The surface this nanobody covers is mostly loop: a stretch near the N-terminus of the target, where charged side chains mix with methionine, proline and valine, bordered by a short strand and parts of the C-terminal helices. The target is an HNH domain-containing protein from Planctomycetota.

Target sequence: MLEKKRMKAEKPCVLCEVDPAFNEHHLIPRHCHRKTWWKKRFAKEEMQRTISVCKMCHRSIHNLIPDEKKLGRDYFTIERLKAHPAFANYLVWKRRRM

Starting nanobody (VHH): EVQLVESGGGLVQPGGSLRLSCAASGFTDNNYFSHWVRQAPGKGLEWIGRIGPSGFTIYAPSLKSLVTISRDNSKNTLYLQMNSLRAEDTATYYCVRQDIYTSTIEEGHWGQGTTVTVSS

Predicted structure:
């Protein structure tokens, strides 16, 4: 398989930066989009924002921050998400295994 | 508004080393993957490696021991260090900034390229 072909198909996970992206994570979970608290504070475009993440990072977000309202209220940017103490420790662990 | 300019290319002897620079303007933060890509005459694009927002680097396996990507955020400049150059490294070298929202490297912001020629 030629390296050029892999390059075209590969988008990196924006959280770990190591693995290929697998799916899209809504920074503000869809559960939150119809709720008044988010509607008053965010434009529609902001609420629809996604980031490309690998399987493990996507699973870890939801495992470590299972309360979707807390996720959407407190961790709605990449910077905030990376600063979550347990998720930050997970990212250090994942990058070391490279 | 966003601009990338590569420099540092030129003629170099086999076995030599060269550092390429990519000066960026119009960017406001580090939320990009930065790639180096090259194209040898008459050939397709070849991915060299990337540096991510956190500074983590990944290289093409065939080039891993020969290249180093680094970044100086205070100068908005990306670097490619190349060692033990061979004739097959003759190419036009491009830096590419891939927004975290883009799906491919080709959709990113591309510089115009700088040409490296490895010849006796």
């Amino acid at each position: 398989m030629l390296e050029k072909k892999r390059m075209k198909a590969e988008k990196p996970c924006v959280l770990c930066e190591v693995d290929p992206a697998f799916n899209e994570h809504h920074l503000i979970p869809r559960h939150c989009h119809r709720k008044t608290w988010w509607k008053k504070r965010f434009a529609k475009e902001e609420m629809q924002r996604t980031i490309s993440v690998c399987k493990m990072c996507h699973r870890s977000i939801h495992n470590l921050i299972p309360d979707e309202k807390k996720l959407g209220r407190d961790y709605f940017t990449i910077e905030r998400l990376k600063a979550h103490p347990a998720f930050a420790n997970y990212l250090v662990w994942k990058r070391r295994r490279m | 508004e966003v601009q990338l300019v590569e420099s540092g290319g030129g003629l170099v002897q086999p076995g030599g080393s060269l550092r390429l620079s990519c000066a960026a303007s119009g960017f406001t933060d580090n939320n990009y993957f930065s790639h180096w890509v090259r194209q040898a005459p008459g050939k397709g694009l070849e991915w060299i490696g990337r540096i991510g927002p956190s500074g983590f680097t990944i290289y093409a396996p065939s080039l891993k021991s020969l290249v180093t990507i680094s970044r100086d955020n205070s100068k908005n400049t990306l670097y490619l260090q190349m060692n033990s150059l061979r004739a097959e490294d003759t190419a036009t070298y491009y830096c590419v900034r891939q927004d975290i929202y883009t799906s491919t490297i080709e959709e990113g912001h591309w510089g115009q390229g700088t040409t490296v020629t490895v010849s006796s």

All structures and binding effects here are model predictions, and experiments could show something different. Residues are numbered sequentially along each chain, without an antibody numbering scheme.

At the start, the binder's CDR2 sits around target Glu17 and Val18, while Phe33 of CDR1 lies against target Pro12, Val14 and Glu17. CDR3 reaches target Lys11 and Arg49, and several framework side chains gather around target Met7. Each step mutates the current lead, the best design so far, and is compared with it.

## Step 1: F56H

F56H in CDR2 ranks about level with the starting design and is not kept. Phe56 rests against target Val18, Arg95 and Met98. Histidine keeps Val18 and Arg95 but loses Met98, while binder Ile105 picks up target Ala9. A smaller, more polar ring apparently does much the same job here.

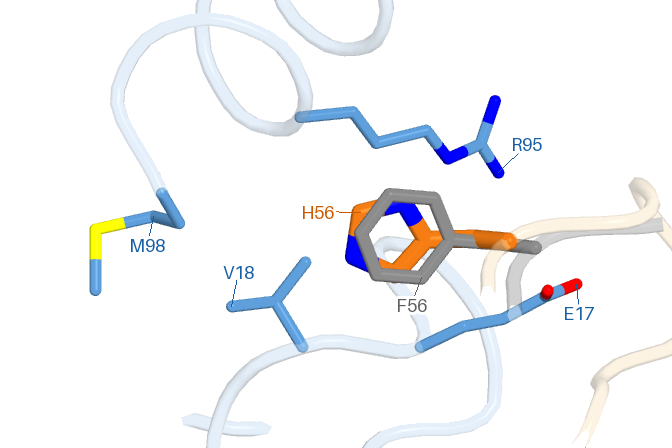
F56H, with the old side chain in gray, the new one in orange, and target Glu17, Val18, Arg95 and Met98 in blue. Here and below, any dashes link polar atoms that lie close in one sampled model; only those that persist from model to model count as bonds in the text.

## Step 2: F33V and S54M

Pairing F33V in CDR1 with S54M in CDR2 scores far below the current lead. The model cannot place the variant reliably, so only the old contacts offer clues. Valine has much less surface than Phe33 for covering target Pro12, Val14 and Glu17. Methionine lacks the hydroxyl with which Ser54 hydrogen-bonds to target Glu17, Lys82 and Arg95. Either loss could be responsible.

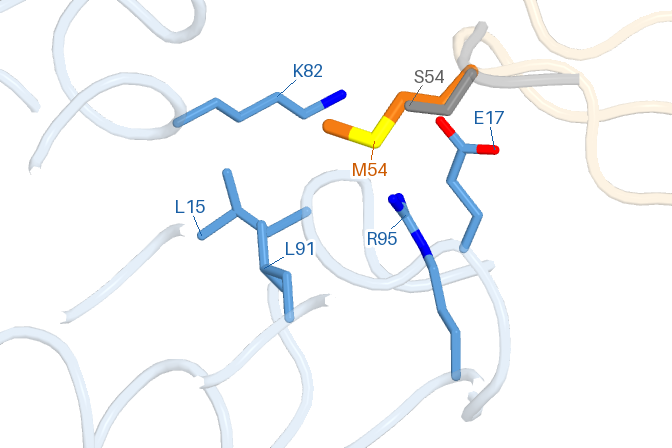
S54M, with the variant overlaid on the earlier pose, near target Glu17, Lys82 and Arg95.

## Step 3: G52N

With G52N in CDR2, the design ranks far lower. Gly52 only grazes target Glu17, yet replacing it leaves no dependable binding pose. Glycine fits tight spaces and allows backbone angles that other residues find costly, so the likely cause is crowding or a distorted loop.

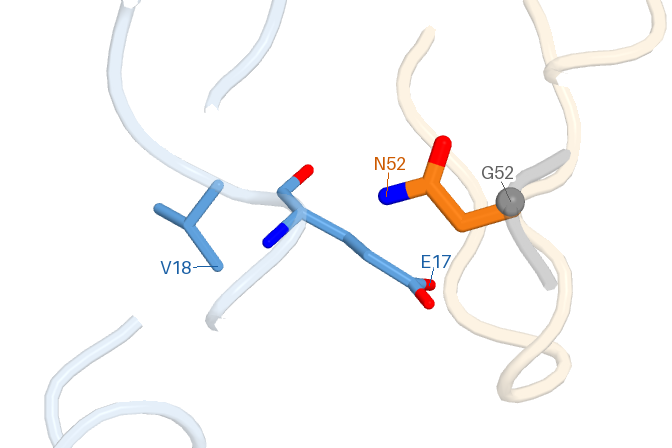
G52N superimposed on the earlier pose, beside target Glu17 and Val18.

## Step 4: Q98W

Q98W in CDR3 ranks higher and becomes the current lead. Glutamine hardly reaches target Lys11 and Pro12, whereas tryptophan packs against them and against target Met7. The broad indole probably suits the nonpolar surface formed by proline, methionine and the hydrocarbon stem of lysine. Elsewhere, binder Trp47 and Ile105 give up target Met7, and binder Phe56 gains target Glu17.

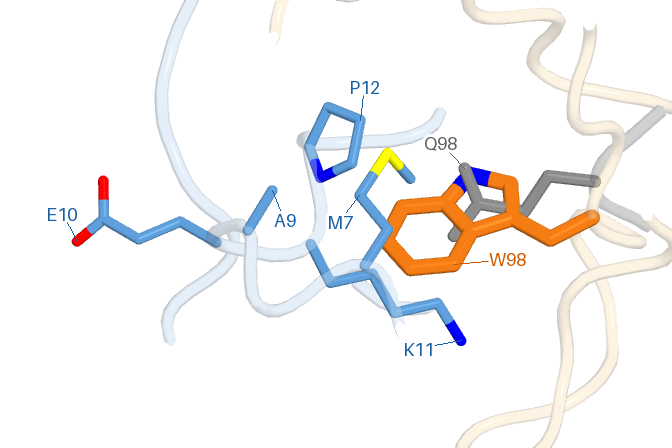
Q98W among target Met7, Ala9, Glu10, Lys11 and Pro12.

## Step 5: E107S

The ranking hardly moves with E107S in CDR3, so Glu107 stays. Neither glutamate nor serine makes a lasting contact with the target, which probably explains why losing this charge matters so little.

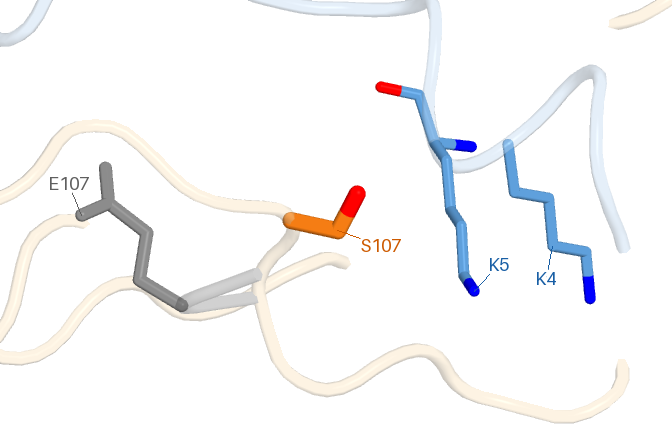
E107S, with the old binder overlaid on the new pose, near target Lys4 and Lys5.

## Step 6: F56R and Y101L

F56R in CDR2 and Y101L in CDR3 together score far below the current lead, and no trustworthy pose emerges. Phe56 lies against target Glu17, Val18, Arg95 and Met98, so arginine would bring a positive charge onto a partly nonpolar patch that already holds one. Leucine removes the flat ring that Tyr101 sets against target Arg49, Ile51 and Ile78. Both are plausible costs, and this step cannot separate them.

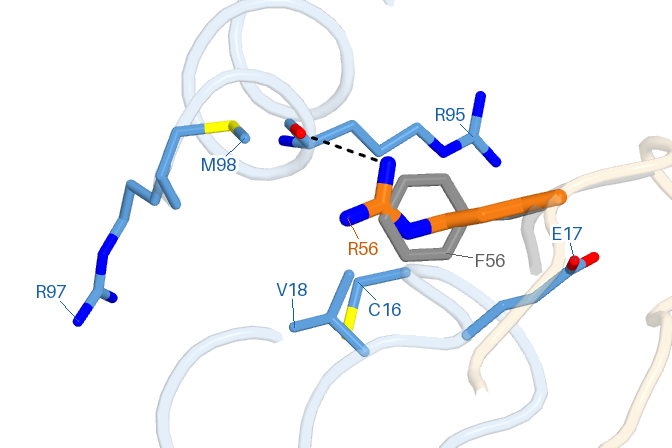
F56R with target Glu17, Val18, Arg95, Arg97 and Met98.

## Step 7: W98P

Putting proline into CDR3 with W98P ranks far lower. The indole that covers target Met7, Lys11 and Pro12 is gone, and the predicted complex becomes uncertain. Since glutamine supports a pose here with very little contact, lost packing is unlikely to be the whole story. Proline also restricts the backbone and lacks an amide hydrogen, which may deform the base of the loop.

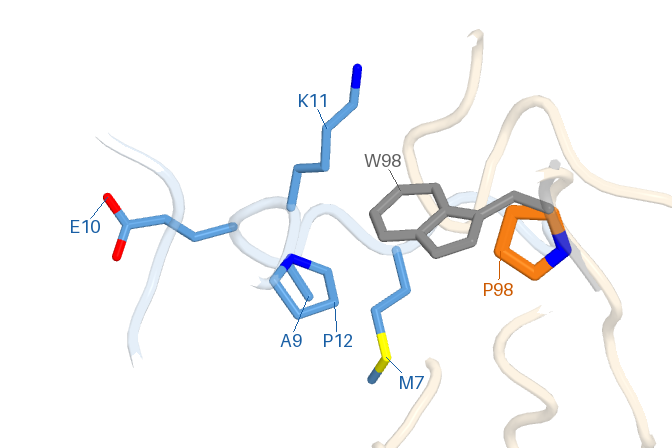
W98P next to target Met7, Lys11 and Pro12.

## Step 8: F56V and Y101W

The combination of F56V and Y101W scores above the current lead, and both mutations carry forward. Val56 keeps target Glu17, Arg95 and Met98 but lets go of Val18. Trp101 meets target Arg49, Ile51 and Ile78, just as tyrosine does, and binder Trp47 regains target Met7.

The larger ring may cover the arginine and isoleucines more fully, although neither mutation can take the credit alone. Position 56 evidently does not have to be aromatic.

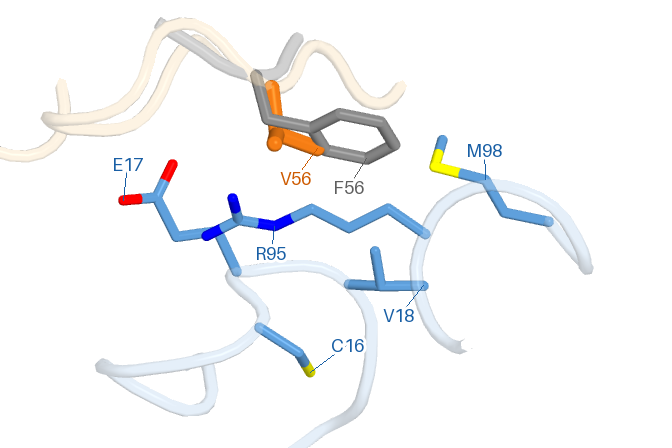
F56V alongside target Glu17, Val18, Arg95 and Met98.

## Step 9: G52Y and S54D

A double change in CDR2, G52Y with S54D, ranks far lower. The model finds no convincing placement for it. Tyrosine adds a large ring where Gly52 skims target Glu17, and aspartate puts a negative charge where Ser54 hydrogen-bonds to that same glutamate and to target Lys82. Charge repulsion may contribute, but step 3 suggests that losing the glycine could be enough.

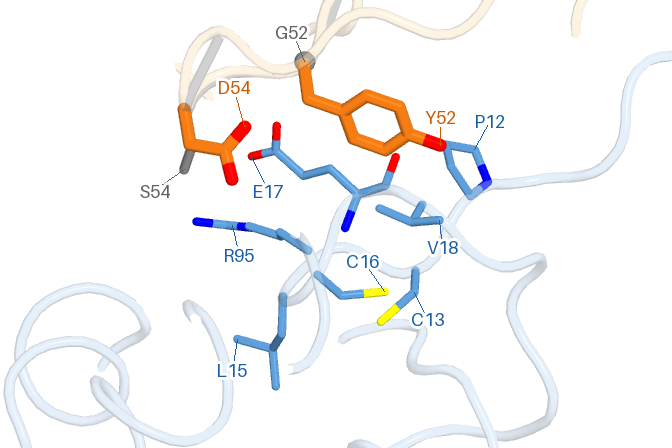
G52Y and S54D laid over the earlier pose, with target Pro12, Glu17, Val18 and Arg95.

## Step 10: G52H

On its own, G52H scores far below the current lead. As with asparagine, a faint contact with target Glu17 gives way to an unreliable pose. An amide and an aromatic ring having the same effect points to a limit on space or backbone shape at this position.

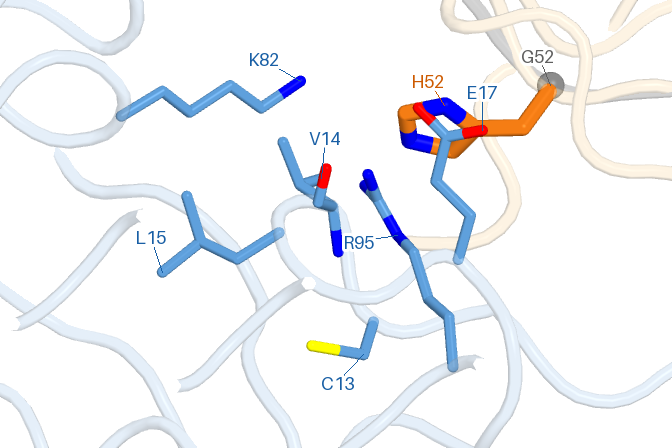
G52H placed on the earlier pose, near target Val14, Leu15, Glu17 and Lys82.

## Step 11: S54E

S54E comes out roughly even with the current lead, which keeps its serine. The backbone hydrogen bond to target Glu17 survives. Glu54 trades the serine's side-chain hydrogen bonds for a salt bridge with target Lys82 and packing against target Glu17 and Arg95, but its charge also sits close to that of Glu17. Attraction and repulsion may roughly cancel. Neither length nor negative charge is ruled out here, which casts more suspicion on the partner mutations in steps 2 and 9.

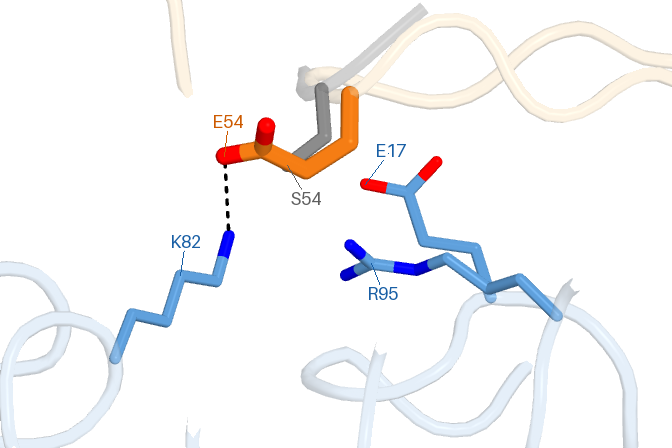
S54E with target Glu17, Lys82 and Arg95.

## Step 12: S103D

With S103D in CDR3, the design ranks higher and takes over as the current lead. Serine and aspartate both only brush target Lys11. Elsewhere, binder Trp98 gains packing against target Glu10, and binder Ser54 loses its hydrogen bond to target Lys82. These contacts do not clearly explain the gain. A negative charge near the lysine may help, though no salt bridge appears.

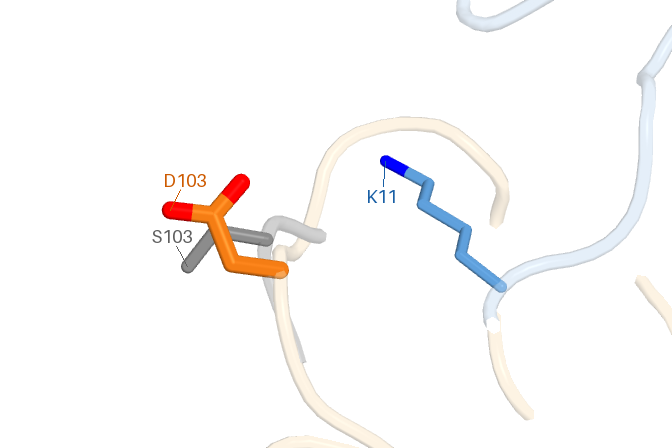
S103D beside target Lys11.

## Step 13: R50L and P53R

R50L plus P53R, both in CDR2, scores far below the current lead. Arg50 packs against target Pro12 and hydrogen-bonds to the backbone of target Glu17 and Val18. Leucine touches target Glu10 and Pro12 but cannot make those bonds. Where Pro53 simply rests on target Glu17, Arg53 forms a salt bridge and a backbone hydrogen bond with it and bonds to the backbone of target Val14, while approaching the like charge of target Lys82.

The pose shifts, with binder Val56 losing target Glu17 and Arg95, and binder Trp98 losing target Glu10. One reading is that Arg50 holds the target loop in register and the new salt bridge cannot compensate, though Arg53 could also be driving the shift.

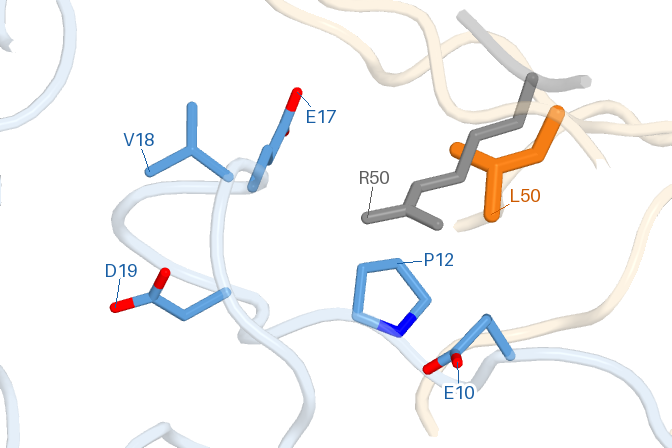
R50L near target Glu10, Pro12, Glu17, Val18 and Asp19.

## Step 14: T57I and W101Y

The variant carrying T57I in CDR2 and W101Y in CDR3 ranks lower. Thr57 has only a glancing contact with target Met98, and Ile57 makes no consistent one. Trp101 packs against target Arg49 and Ile51, whereas tyrosine now merely skims target Lys11, Thr50, Ile51 and Ile78. Binder Ser54 gains hydrogen bonds to target Lys82 and Arg95, and binder Ile105 loses target Ala9. Looser packing at 101 seems the likelier cause, but it is not tested alone.

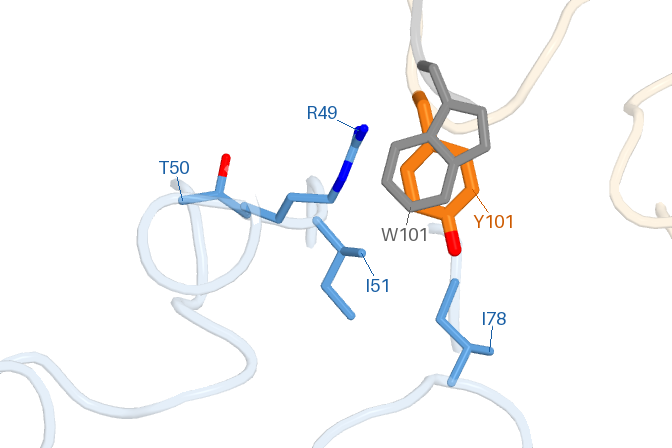
W101Y with target Arg49, Thr50, Ile51 and Ile78.

## Step 15: W101S and D103G

Shrinking two CDR3 residues with W101S and D103G scores far below the current lead. Ser101 loses the packing against target Arg49 and Ile51, while Gly103 stays marginally in touch with target Lys11. Binder Ile100 also loses its backbone hydrogen bond to that lysine, binder Trp98 leaves target Glu10, and binder Leu45 moves from target Met7 to Lys5. The missing ring, the missing charge and a more flexible loop could all contribute.

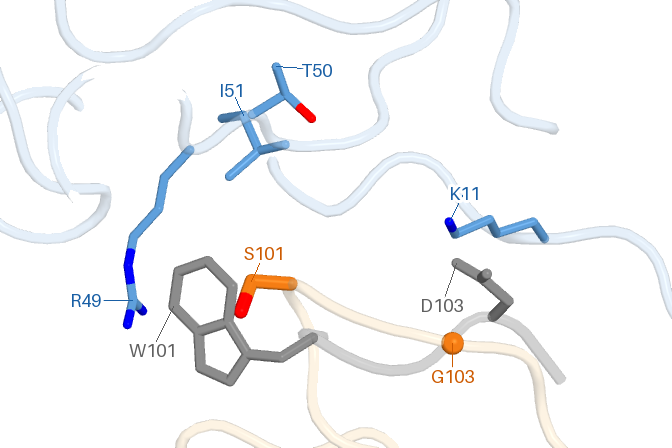
W101S and D103G with target Lys11, Arg49, Thr50 and Ile51.

## Step 16: D29I and T57I

D29I in CDR1 together with T57I ranks higher, and both join the current lead. Position 29 has no persistent target contact before or after, and position 57 still only grazes target Met98.

The contacts change elsewhere. Binder Trp47 gains target Ala9, binder Val56 gains target Val18, and binder Ser54 hydrogen-bonds to target Arg95. In exchange, binder Pro53 leaves target Glu17, binder Trp98 leaves target Glu10, and the backbone bond from binder Ile100 to target Lys11 disappears. An indirect adjustment of the loops is possible, but the contacts do not settle the cause or which mutation matters.

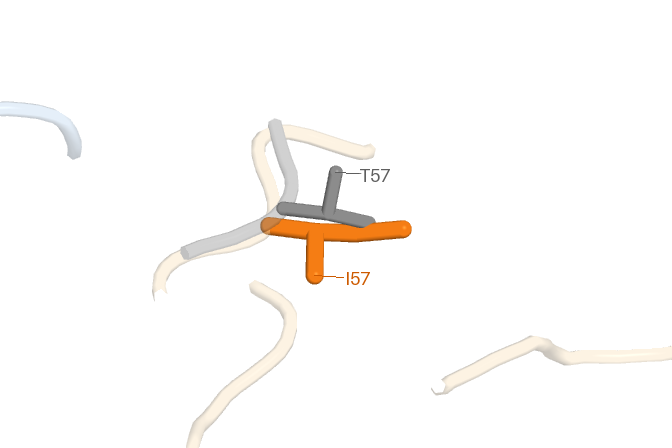
T57I, with no target residue close enough to draw.

## Step 17: G52Y

Tried alone, G52Y ranks far lower. Replacing the glycine that just reaches target Glu17 again leaves the model without a credible pose, probably through crowding or loop strain. Tyrosine therefore does not need the accompanying S54D of step 9 to have this effect.

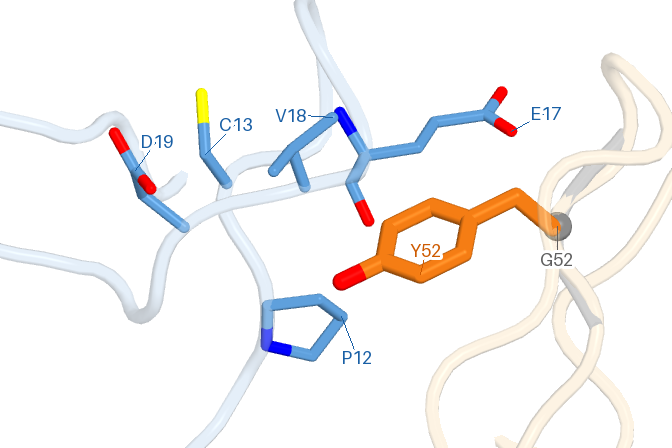
G52Y overlaid on the earlier pose, with target Pro12, Glu17, Val18 and Asp19.

## Step 18: T102V

T102V in CDR3 leaves the ranking essentially unchanged and is not adopted. Threonine and valine are similar in shape, and each makes only slight contact with target Lys11, so the hydroxyl seems to add little.

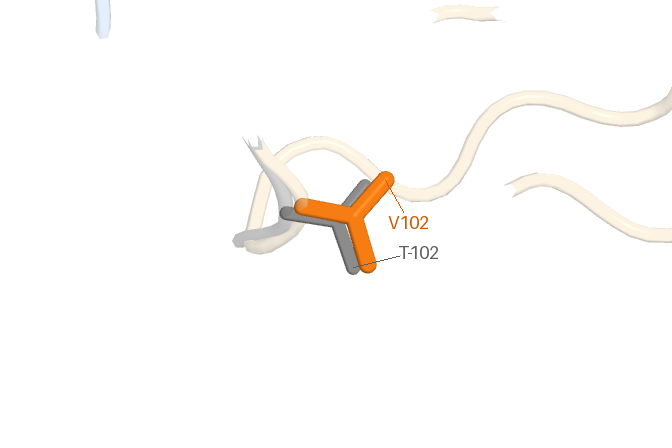
T102V, with no target residue near enough to be shown.

## The final design and what the predictions favor

The best design overall is the one from step 16, carrying D29I, F56V, T57I, Q98W, Y101W and S103D. It ranks far higher than the start, and its interface is predicted with confidence.

Final sequence: EVQLVESGGGLVQPGGSLRLSCAASGFTINNYFSHWVRQAPGKGLEWIGRIGPSGVIIYAPSLKSLVTISRDNSKNTLYLQMNSLRAEDTATYYCVRWDIWTDTIEEGHWGQGTTVTVSS

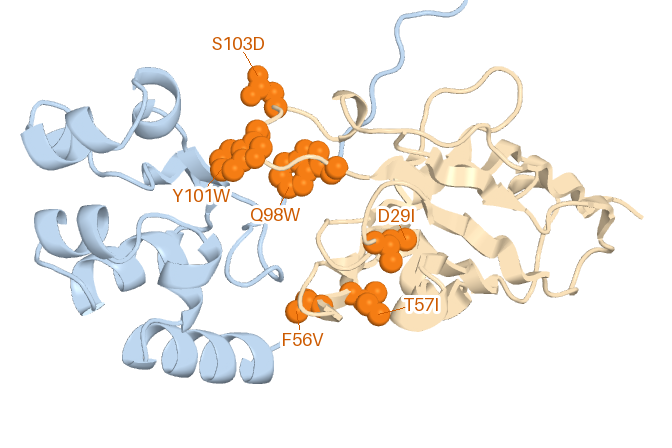
The whole final complex, with the target in pale blue, the binder in pale orange, and side chains that differ from the start as orange spheres.

In CDR3, the predictions favor large aromatic side chains: Trp98 over target Lys11, Pro12 and Val14, and Trp101 against target Arg49 and Ile51. Trp98 is supported by a single mutation, as is Asp103 near target Lys11, while the case for Trp101 rests on paired changes.

In CDR2, they favor glycine at 52 and hydrogen bonding around target Glu17. Binder Arg50 holds the backbone of target Glu17 and Val18, and binder Ser54 bonds to target Glu17 and Arg95, with glutamate an about equal alternative at 54. Valine is enough at 56 to cover target Val18, Arg95 and Met98, and phenylalanine and histidine also fit.

The rest of the modelled interface is largely packing. Binder Phe33 and Ile100 meet target Val14, and binder Ile58 meets target Val18. Binder Val37, Leu45, Trp47, Ile105 and Glu106 surround the target segment from Lys5 to Ala9, with Glu106 also bonding to the backbone of target Met7. Binder positions 102 and 107 tolerate the changes tried, and Ile29 and Ile57 help as a pair for unclear reasons.

The predictions argue most directly against adding a side chain at 52 or placing proline at 98. On the less certain evidence of paired mutations, they also disfavor shrinking Phe33 or Trp101, replacing Arg50, and putting arginine at binder position 53 or 56, near the positive charges of target Lys82 and Arg95.